User: The target is a thioredoxin family protein from Ruminococcus.

Target sequence: MLLLPVIEIRGNSKEIFNNKDLYIVDFYASWCNPCKILLPTIEEVGRKENITIYKCNIDDNTELTKNFHIMSVPTLVFVKDGQEMKRLSGVHSKDEILTEYYSLRDSEL

Starting nanobody, numbered sequentially: EVQLVESGGGLVQAGESLRLSCAASGSIFDANLVGWYRQPPGKQREGVAAIYRGDHTKYAESVKGRFAISKANAKNTVYLQMNSLRPEDTAVYYCKVSKGGTDYWGQGTQVTVSS

Predicted complex (target, then binder):
């Protein structure tokens, strides 16, 4: 069984903090049209680059949303070893998302 | 799958220059990262220089101002210009390309800098 790289979070699950690798949290809402525009990009980034992306509906995960101080959707939060490293608000291209991800992954330079 | 072949290493005297080349068997224009790493004798491999998607570059502090990374997408080749070489730059130099969720490494080329 293949592990899916784009994973929906339910019930304010805090299990994402057990993941010590670099990952992305996509905070979105069902009523958010820019989030719908971003969705194909998120799926492509996760699938093609095998990047773990947790999708977090703000209406279904109110505690997680508050803990990250999310003020707008869509917001992409980059997390490494349980710590927020960077965030991008609004719609971004695949190239912008990948540039940020790989710059953070190879931070030892 | 991408195969990488480094060339341009050798024995040089301190203060001289070398240019390393890394020929890739496939396209590198869409790579997320192309870079050079080195393993000094008896030490762990360390990063030297990288170009990320969007042409952002990073350098190790020990080589800033002396080394320059570049790429020629039309030739699927990554370069490392190494100026003002020092004995502590002695290492096996490896090329890396990150593409499609996979990291590809070359076999390495030896650079030896004598005083």
């Amino acid at each position: 069984m293949l592990l899916l790289p784009v994973i929906e979070i339910r019930g304010n699950s805090k299990e994402i903090f057990n993941n010590k690798d670099l990952y992305i949290v996509d905070f979105y809402a069902s009523w958010c049209n820019p989030c719908k525009i971003l969705l194909p990009t998120i799926e492509e980034v996760g699938r093609k680059e095998n990047i773990t992306i947790y999708k977090c509906n703000i209406d279904d995960n109110t505690e997680l949303t508050k803990n990250f101080h999310i003020m707008s959707v869509p917001t992409l939060v980059f997390v490494k070893d349980g710590q927020e490293m960077k965030r991008l608000s609004g719609v971004h291209s695949k190239d912008e998302i990948l540039t940020e991800y790989y710059s953070l992954r190879d931070s030892e330079l | 799958e991408v195969q990488l072949v480094e060339s341009g290493g050798g024995l040089v005297q301190a203060g001289e220059s070398l240019r390393l080349s890394c020929a890739a068997s496939g396209s590198i224009f869409d790579a997320n990262l192309v870079g050079w790493y080195r393993q000094p004798p008896g030490k762990q491999r360390e990063g030297v220089a990288a170009i990320y998607r969007g042409d952002h570059t990073k350098y190790a502090e020990s080589v800033k101002g002396r080394f320059a990374i570049s790429k020629a997408n039309a030739k699927n080749t990554v370069y490392l210009q190494m100026n003002s070489l020092r004995p502590e730059d002695t290492a096996v130099y490896y090329c890396k390309v990150s593409k499609g969720g996979t990291d590809y490494w070359g076999q390495g080329t030896q650079v030896t800098v004598s005083s």

All structures and binding effects here come from computational prediction, not laboratory testing.

Would ordering Y52D/D103L give me a better binder?

Model: No, an equivalent one is predicted. In CDR2, Tyr52 packs against the target's Tyr102 and Ser103, whereas Asp52 only grazes Ser103. In CDR3, Leu103 trades a salt bridge with target Arg105 for packing on Asp106. The nanobody shifts, and new contacts with the target's tail may offset the losses. The starting sequence remains the working design.

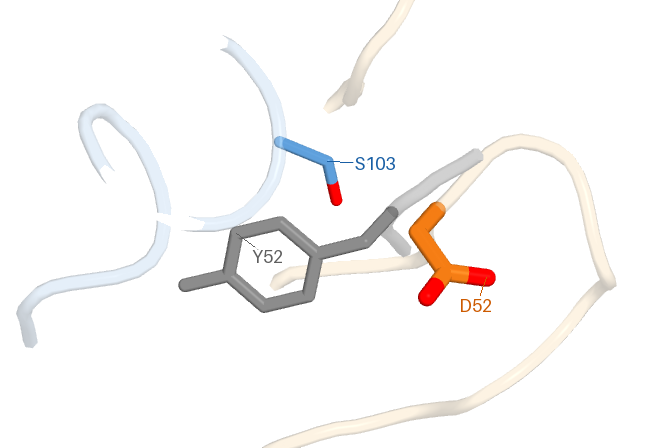
Y52D near target Ser103, with the old binder overlaid on the new pose (old side chain gray, new orange, target blue). Each close-up shows one of several predicted models, with close polar atoms joined by dashes; a bond that most other predictions lack is treated as absent in the text.

User: Would R53L/K96A count as affinity-maturing?

Model: No, it erodes predicted affinity, and no reliable pose emerges. Arg53 in CDR2 forms a salt bridge with target Asp95, packs on Leu98 and hydrogen-bonds to Thr99 through its backbone. Lys96 in CDR3 pairs with target Asp106. Neither replacement can form a salt bridge, but their effects cannot be separated.

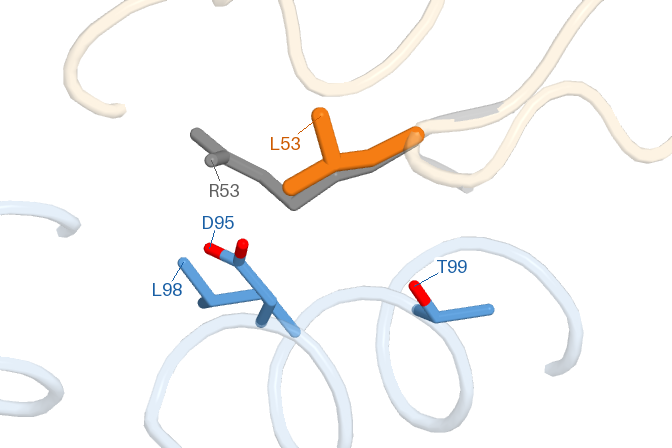
R53L overlaid on the earlier pose, beside target Asp95, Leu98 and Thr99.

User: If I introduce G101R, what happens to binding?

Model: Predicted binding decreases. The backbone of Gly101 in CDR3 hydrogen-bonds to target Glu49, while the mutant has no dependable pose. Arginine may be too long here, or repelled by the target's nearby Arg105.

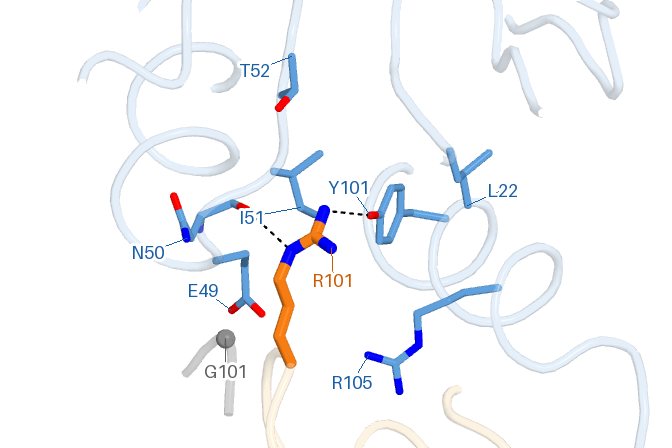
G101R among target residues including Glu49, Asn50, Tyr101 and Arg105.

User: Would G54Y/G101S bind less well than the working design?

Model: Yes, less well in the prediction, with an uncertain pose. Gly54 in CDR2 has no steady target contact, and serine could in principle keep Gly101's backbone bond, so the contacts offer no clear explanation.

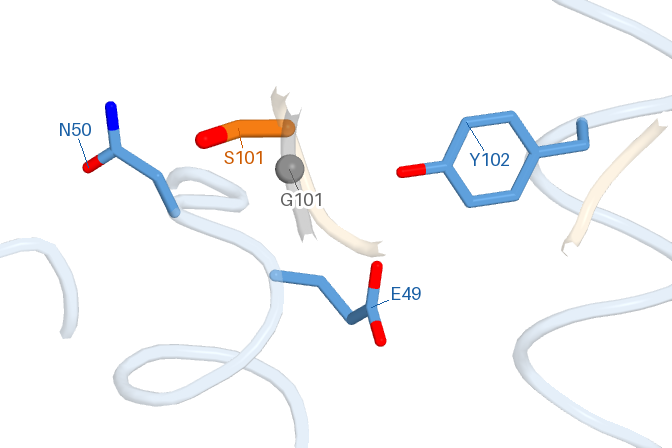
G101S overlaid on the earlier pose, near target Glu49, Asn50 and Tyr102.

User: Is binding diminished in A31V/Y52H?

Model: Yes, it is predicted to be diminished, and the mutant cannot be placed confidently. Ala31 in CDR1 makes no steady contact. Histidine may cover the target's Tyr102 and Ser103 less well than Tyr52 does, though Val31 could also be responsible.

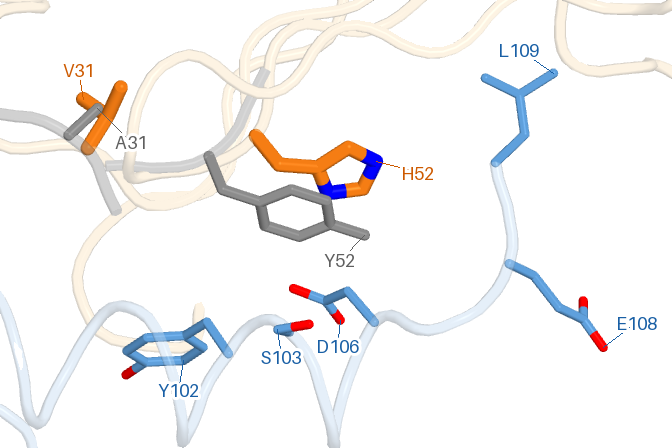
A31V/Y52H with target residues including Tyr102, Ser103 and Asp106.

User: Is binding lower or higher after N32R?

Model: Lower, as modelled, with no convincing pose. Asn32 in CDR1 hydrogen-bonds to target Glu49 and packs on Tyr102. Arginine complements glutamate in charge, but is probably too long for this spot.

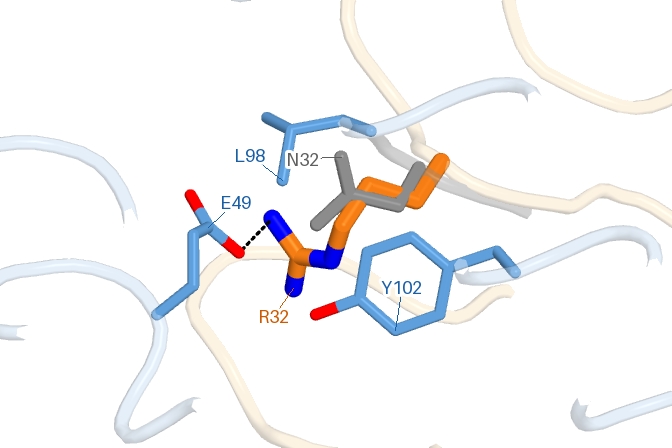
N32R beside target Glu49, Leu98 and Tyr102.

User: Would R53Y/S98Q give me a better binder?

Model: No, a worse one is expected, and its pose is unresolved. Tyrosine cannot keep Arg53's salt bridge with target Asp95, and the longer glutamine may disrupt the hydrogen bond from Ser98 in CDR3 to target Arg105. Either could matter.

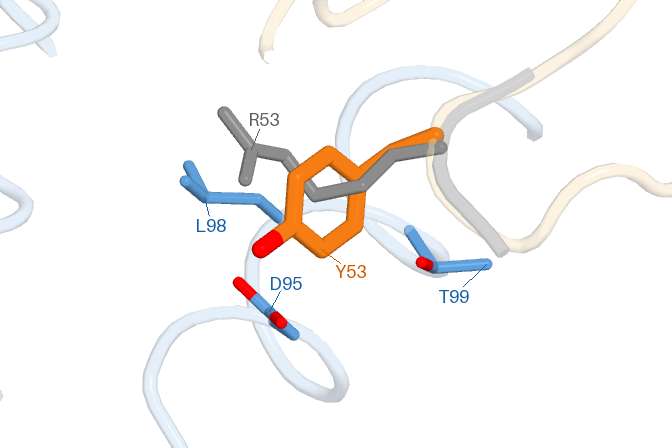
R53Y overlaid on the earlier pose, beside target Asp95, Leu98 and Thr99.

User: Does R53N mature affinity?

Model: No, predicted affinity stays flat. Asn53 loses the salt bridge but still packs on the target's Asp95 and Leu98 and keeps the backbone bond to Thr99. This suggests the positive charge is dispensable here if those contacts survive. The working design is unchanged.

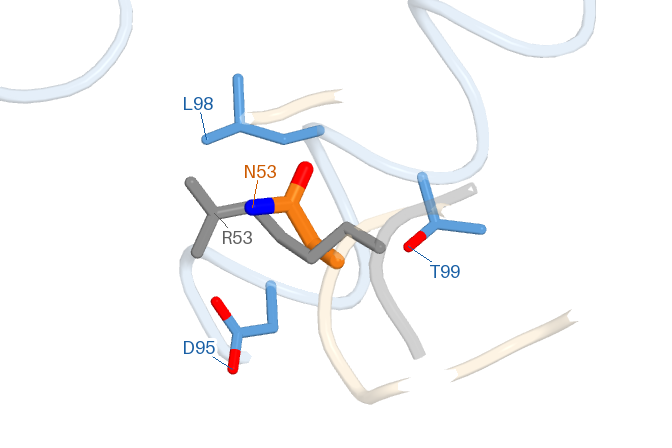
R53N against target Asp95, Leu98 and Thr99.

User: What happens to binding with N32Y/G100D?

Model: Computed binding decreases, and no clear pose forms. Tyrosine may crowd the spot where Asn32 meets target Glu49 and Tyr102. Gly100 in CDR3 brushes the target's Lys48 and Glu49, so aspartate there could be repelled by the glutamate.

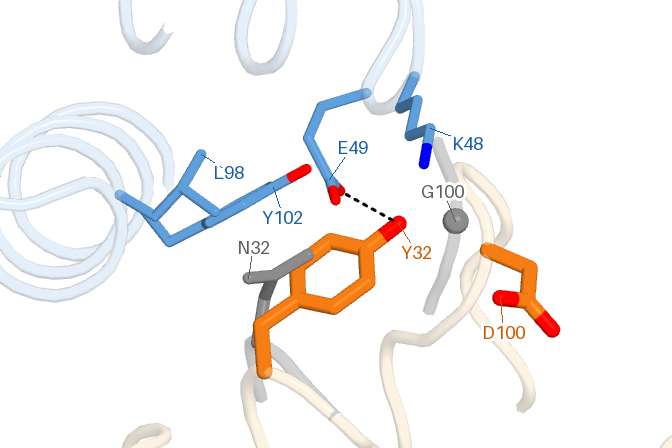
N32Y/G100D near target Lys48, Glu49, Leu98 and Tyr102.

User: Would G54A bind less well than the working design?

Model: No, it is predicted to bind better. Neither Gly54 nor Ala54 touches the target steadily, so contacts don't explain the gain. Alanine might restrain CDR2 next to Arg53. G54A joins the working design.

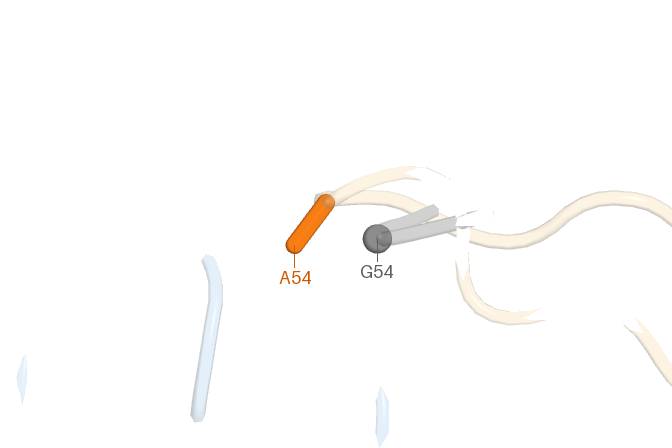
G54A, with no target residue close enough to be drawn.

User: Is binding diminished in F29D/H56Y?

Model: No, predicted binding is greatly enhanced. Position 29 in CDR1 has no steady contact either way, and Tyr56 in CDR2 packs on target Thr99 as histidine did. Elsewhere, framework Tyr37 now packs on the target's Asp106 and Glu108, and framework Arg45 forms a salt bridge with Glu108, although Lys96 loses its bridge to Asp106. A better hold on this acidic tail may explain the gain, but neither mutation can be credited alone. Both are kept.

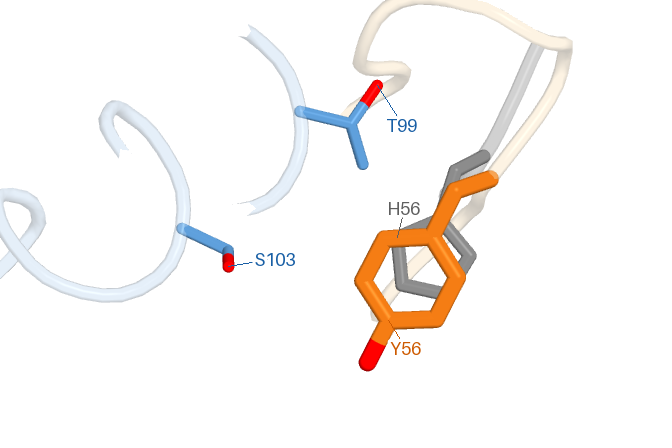
H56Y beside target Thr99 and Ser103.

User: Is binding lower or higher after L33Q/Y59I?

Model: Much lower in the prediction. Gln33 in CDR1 hydrogen-bonds to target Asp106, which leucine only skimmed, while Ile59 in CDR2 loses tyrosine's faint contact with target Leu109. The binder also loses Tyr37's packing on Asp106, Arg45's bridge to Glu108 and a bond from Asn32 to Tyr102. These losses apparently outweigh the new bond.

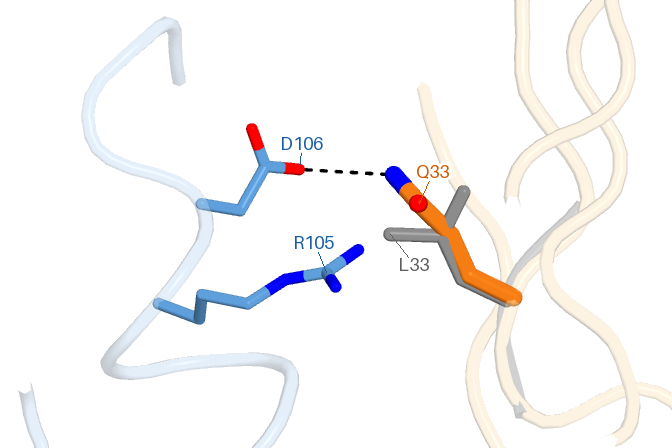
L33Q beside target Arg105 and Asp106.

User: Would ordering N32Y/D103S give me a better binder?

Model: No, a far worse one is predicted, with no trustworthy pose. In the working design, Asn32 hydrogen-bonds to both Glu49 and Tyr102 of the target, which a bulky ring is unlikely to reproduce. Serine also cannot replace Asp103's salt bridge with target Arg105.

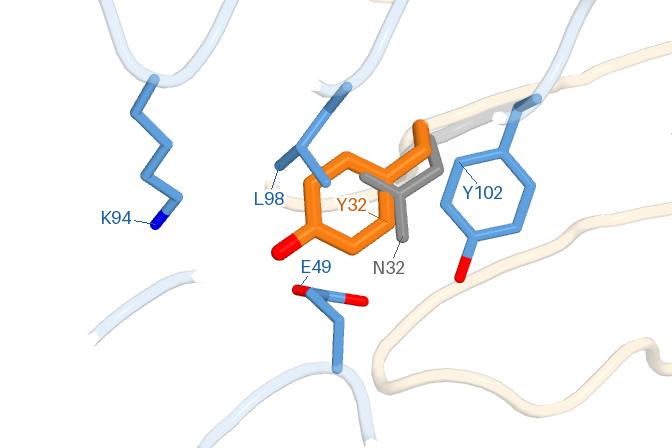
N32Y overlaid on the earlier pose, near target Glu49, Lys94, Leu98 and Tyr102.

User: Is D30E/N32T affinity-maturing?

Model: No, it sharply erodes predicted affinity. Thr32 still packs on target Tyr102 but loses both of asparagine's hydrogen bonds, and Arg53 comes off target Leu98. Glu30 in CDR1 loses a marginal contact with target Lys94. Branched threonine may fit poorly, though its effect is not isolated.

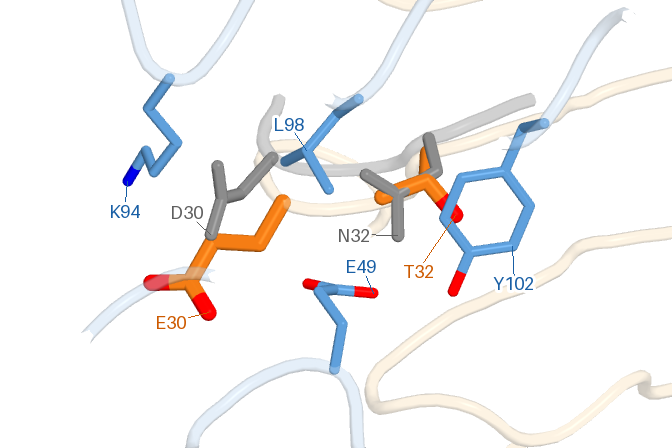
D30E/N32T near target Glu49, Lys94, Leu98 and Tyr102.

User: If I introduce Y52E/G100D, what happens?

Model: Modelled binding decreases steeply, and the pose becomes uncertain. Tyr52 in the working design hydrogen-bonds to target Asp106 besides packing on Tyr102 and Ser103. The mutant removes that ring and adds negative charges near the target's Asp106 and Glu49, so repulsion may contribute.

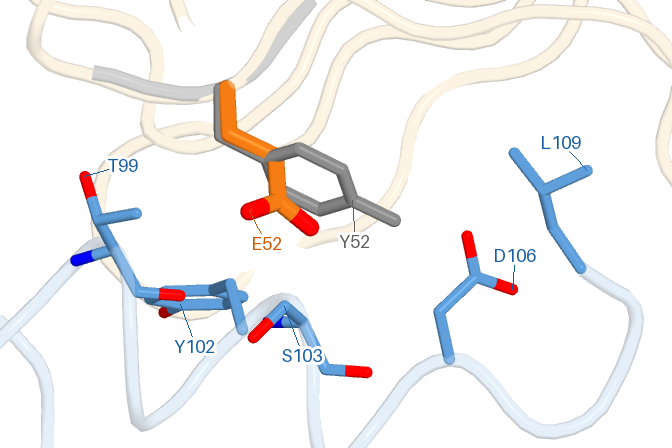
Y52E overlaid on the earlier pose, near target residues including Tyr102, Ser103 and Asp106.

User: Would N32D/G101Q bind less well than the working design?

Model: No, it is expected to bind better. Where Gly101 made one backbone bond, Gln101 hydrogen-bonds to the target's backbone at Glu49 and Asn50, and to its Tyr101 and Arg105. A neutral amide, able to donate and accept bonds, seems suited to this mixed site. Asp32 keeps packing on target Tyr102 but loses its hydrogen bonds and sits near the like-charged Glu49. Arg53 gains a salt bridge to that glutamate, perhaps compensating. Both mutations are carried forward.

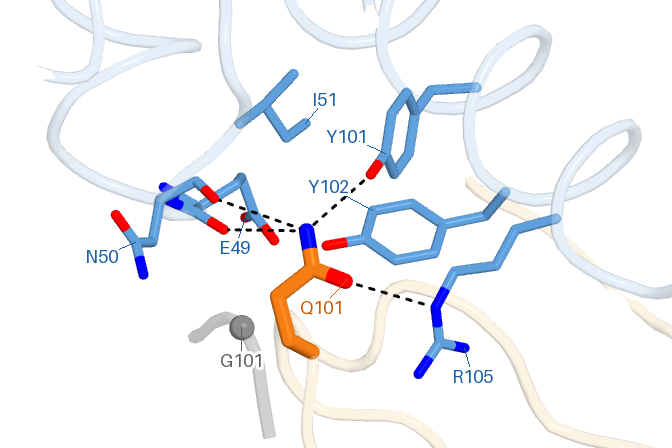
G101Q among target Glu49, Asn50, Ile51, Tyr101, Tyr102 and Arg105.

User: Is binding diminished in R53Y/G100A?

Model: Yes, severely, according to the prediction. Tyr53 keeps the packing and backbone bond but forfeits arginine's salt bridges to target Glu49 and Asp95. Ala100 loses glycine's backbone bond to target Tyr102, and Gln101 loses a bond to Arg105. Both the lost charge and a disturbed CDR3 could contribute.

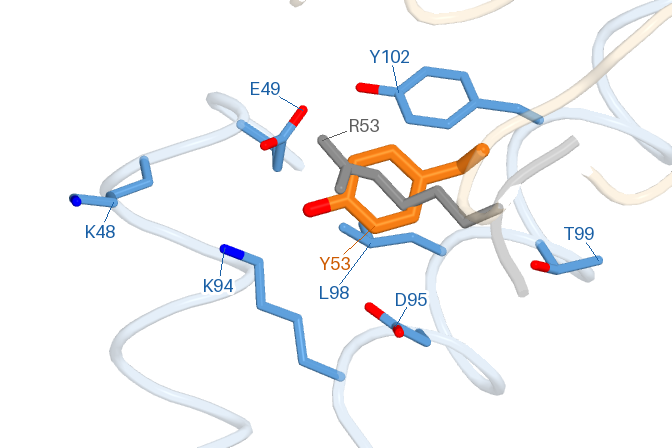
R53Y among target residues including Glu49, Asp95, Leu98 and Thr99.

User: Is binding lower or higher after D32N/Y56H?

Model: Neither; it is predicted to be essentially the same. Asn32 regains its bonds to target Glu49 and Tyr102, Arg53 loses its Glu49 bridge, and His56 still packs on target Thr99. Unless the two reversions cancel out, this hints that Gln101 and Asp29 matter more than their partners in the earlier gains. The working design keeps Asp32 and Tyr56.

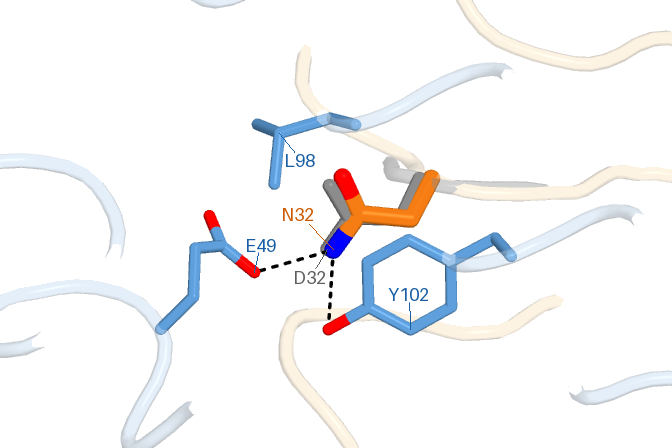
D32N beside target Glu49, Leu98 and Tyr102.

User: Would A50V/R53F give me a better binder?

Model: No, a much worse one is computed, without a reliable pose. Phenylalanine cannot form Arg53's two salt bridges. Ala50 in CDR2 only brushes target Leu109, and valine might crowd it, so the cause is unresolved.

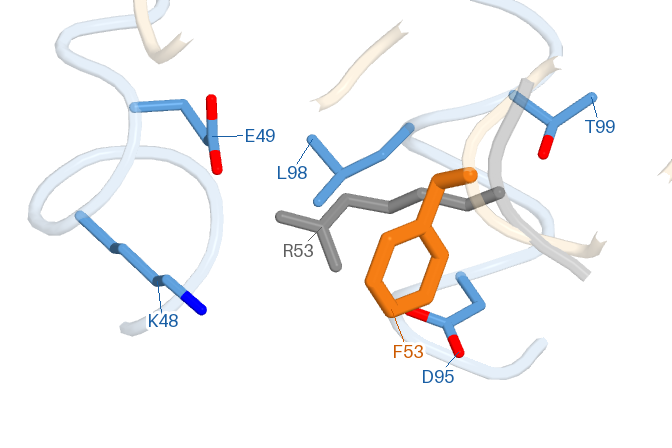
R53F overlaid on the earlier pose, near target residues including Glu49, Asp95 and Leu98.

User: Which design is best overall, and what does this target want?

Model: The best carries F29D/N32D/G54A/H56Y/G101Q. It has a confidently modelled interface and is predicted to bind far better than the start.

Final sequence: EVQLVESGGGLVQAGESLRLSCAASGSIDDADLVGWYRQPPGKQREGVAAIYRADYTKYAESVKGRFAISKANAKNTVYLQMNSLRPEDTAVYYCKVSKGQTDYWGQGTQVTVSS

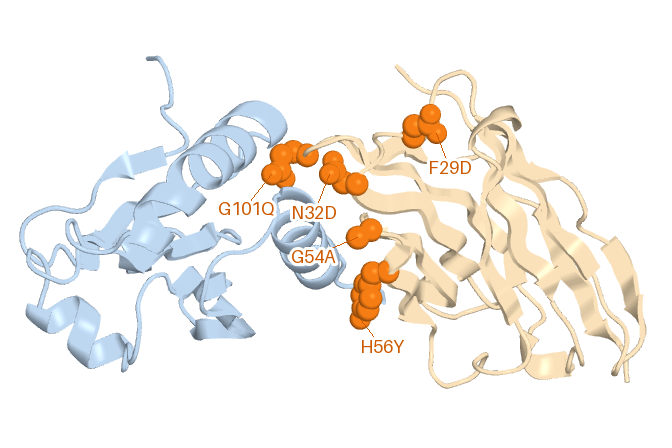
The final complex, target pale blue and binder pale orange, with side chains that differ from the start as orange spheres.

The predictions favor covering the target's helix from Asp95 to Arg105. Binder Tyr52 packs on Thr99, Tyr102 and Ser103, tyrosine or histidine at 56 rests on Thr99, and a compact asparagine or aspartate at 32 meets Tyr102. Arg53 pairs with target Glu49 and Asp95, although asparagine serves equally in the starting design.

In CDR3 they favor glycine at 100, a neutral, hydrogen-bonding glutamine at 101, and Asp103 opposite target Arg105. Framework Tyr37, Arg45 and Gly47 hold the target's acidic tail at Asp106 and Glu108. Ala54 helps and Asp29 may, both without steady contact.

The predictions disfavor arginine at binder positions 32 and 101. With less certainty, since these appear only in paired mutations, they also disfavor tyrosine or threonine at 32, leucine or aromatic rings at 53, replacing Gly100, and changes that loosen the framework's hold on the tail.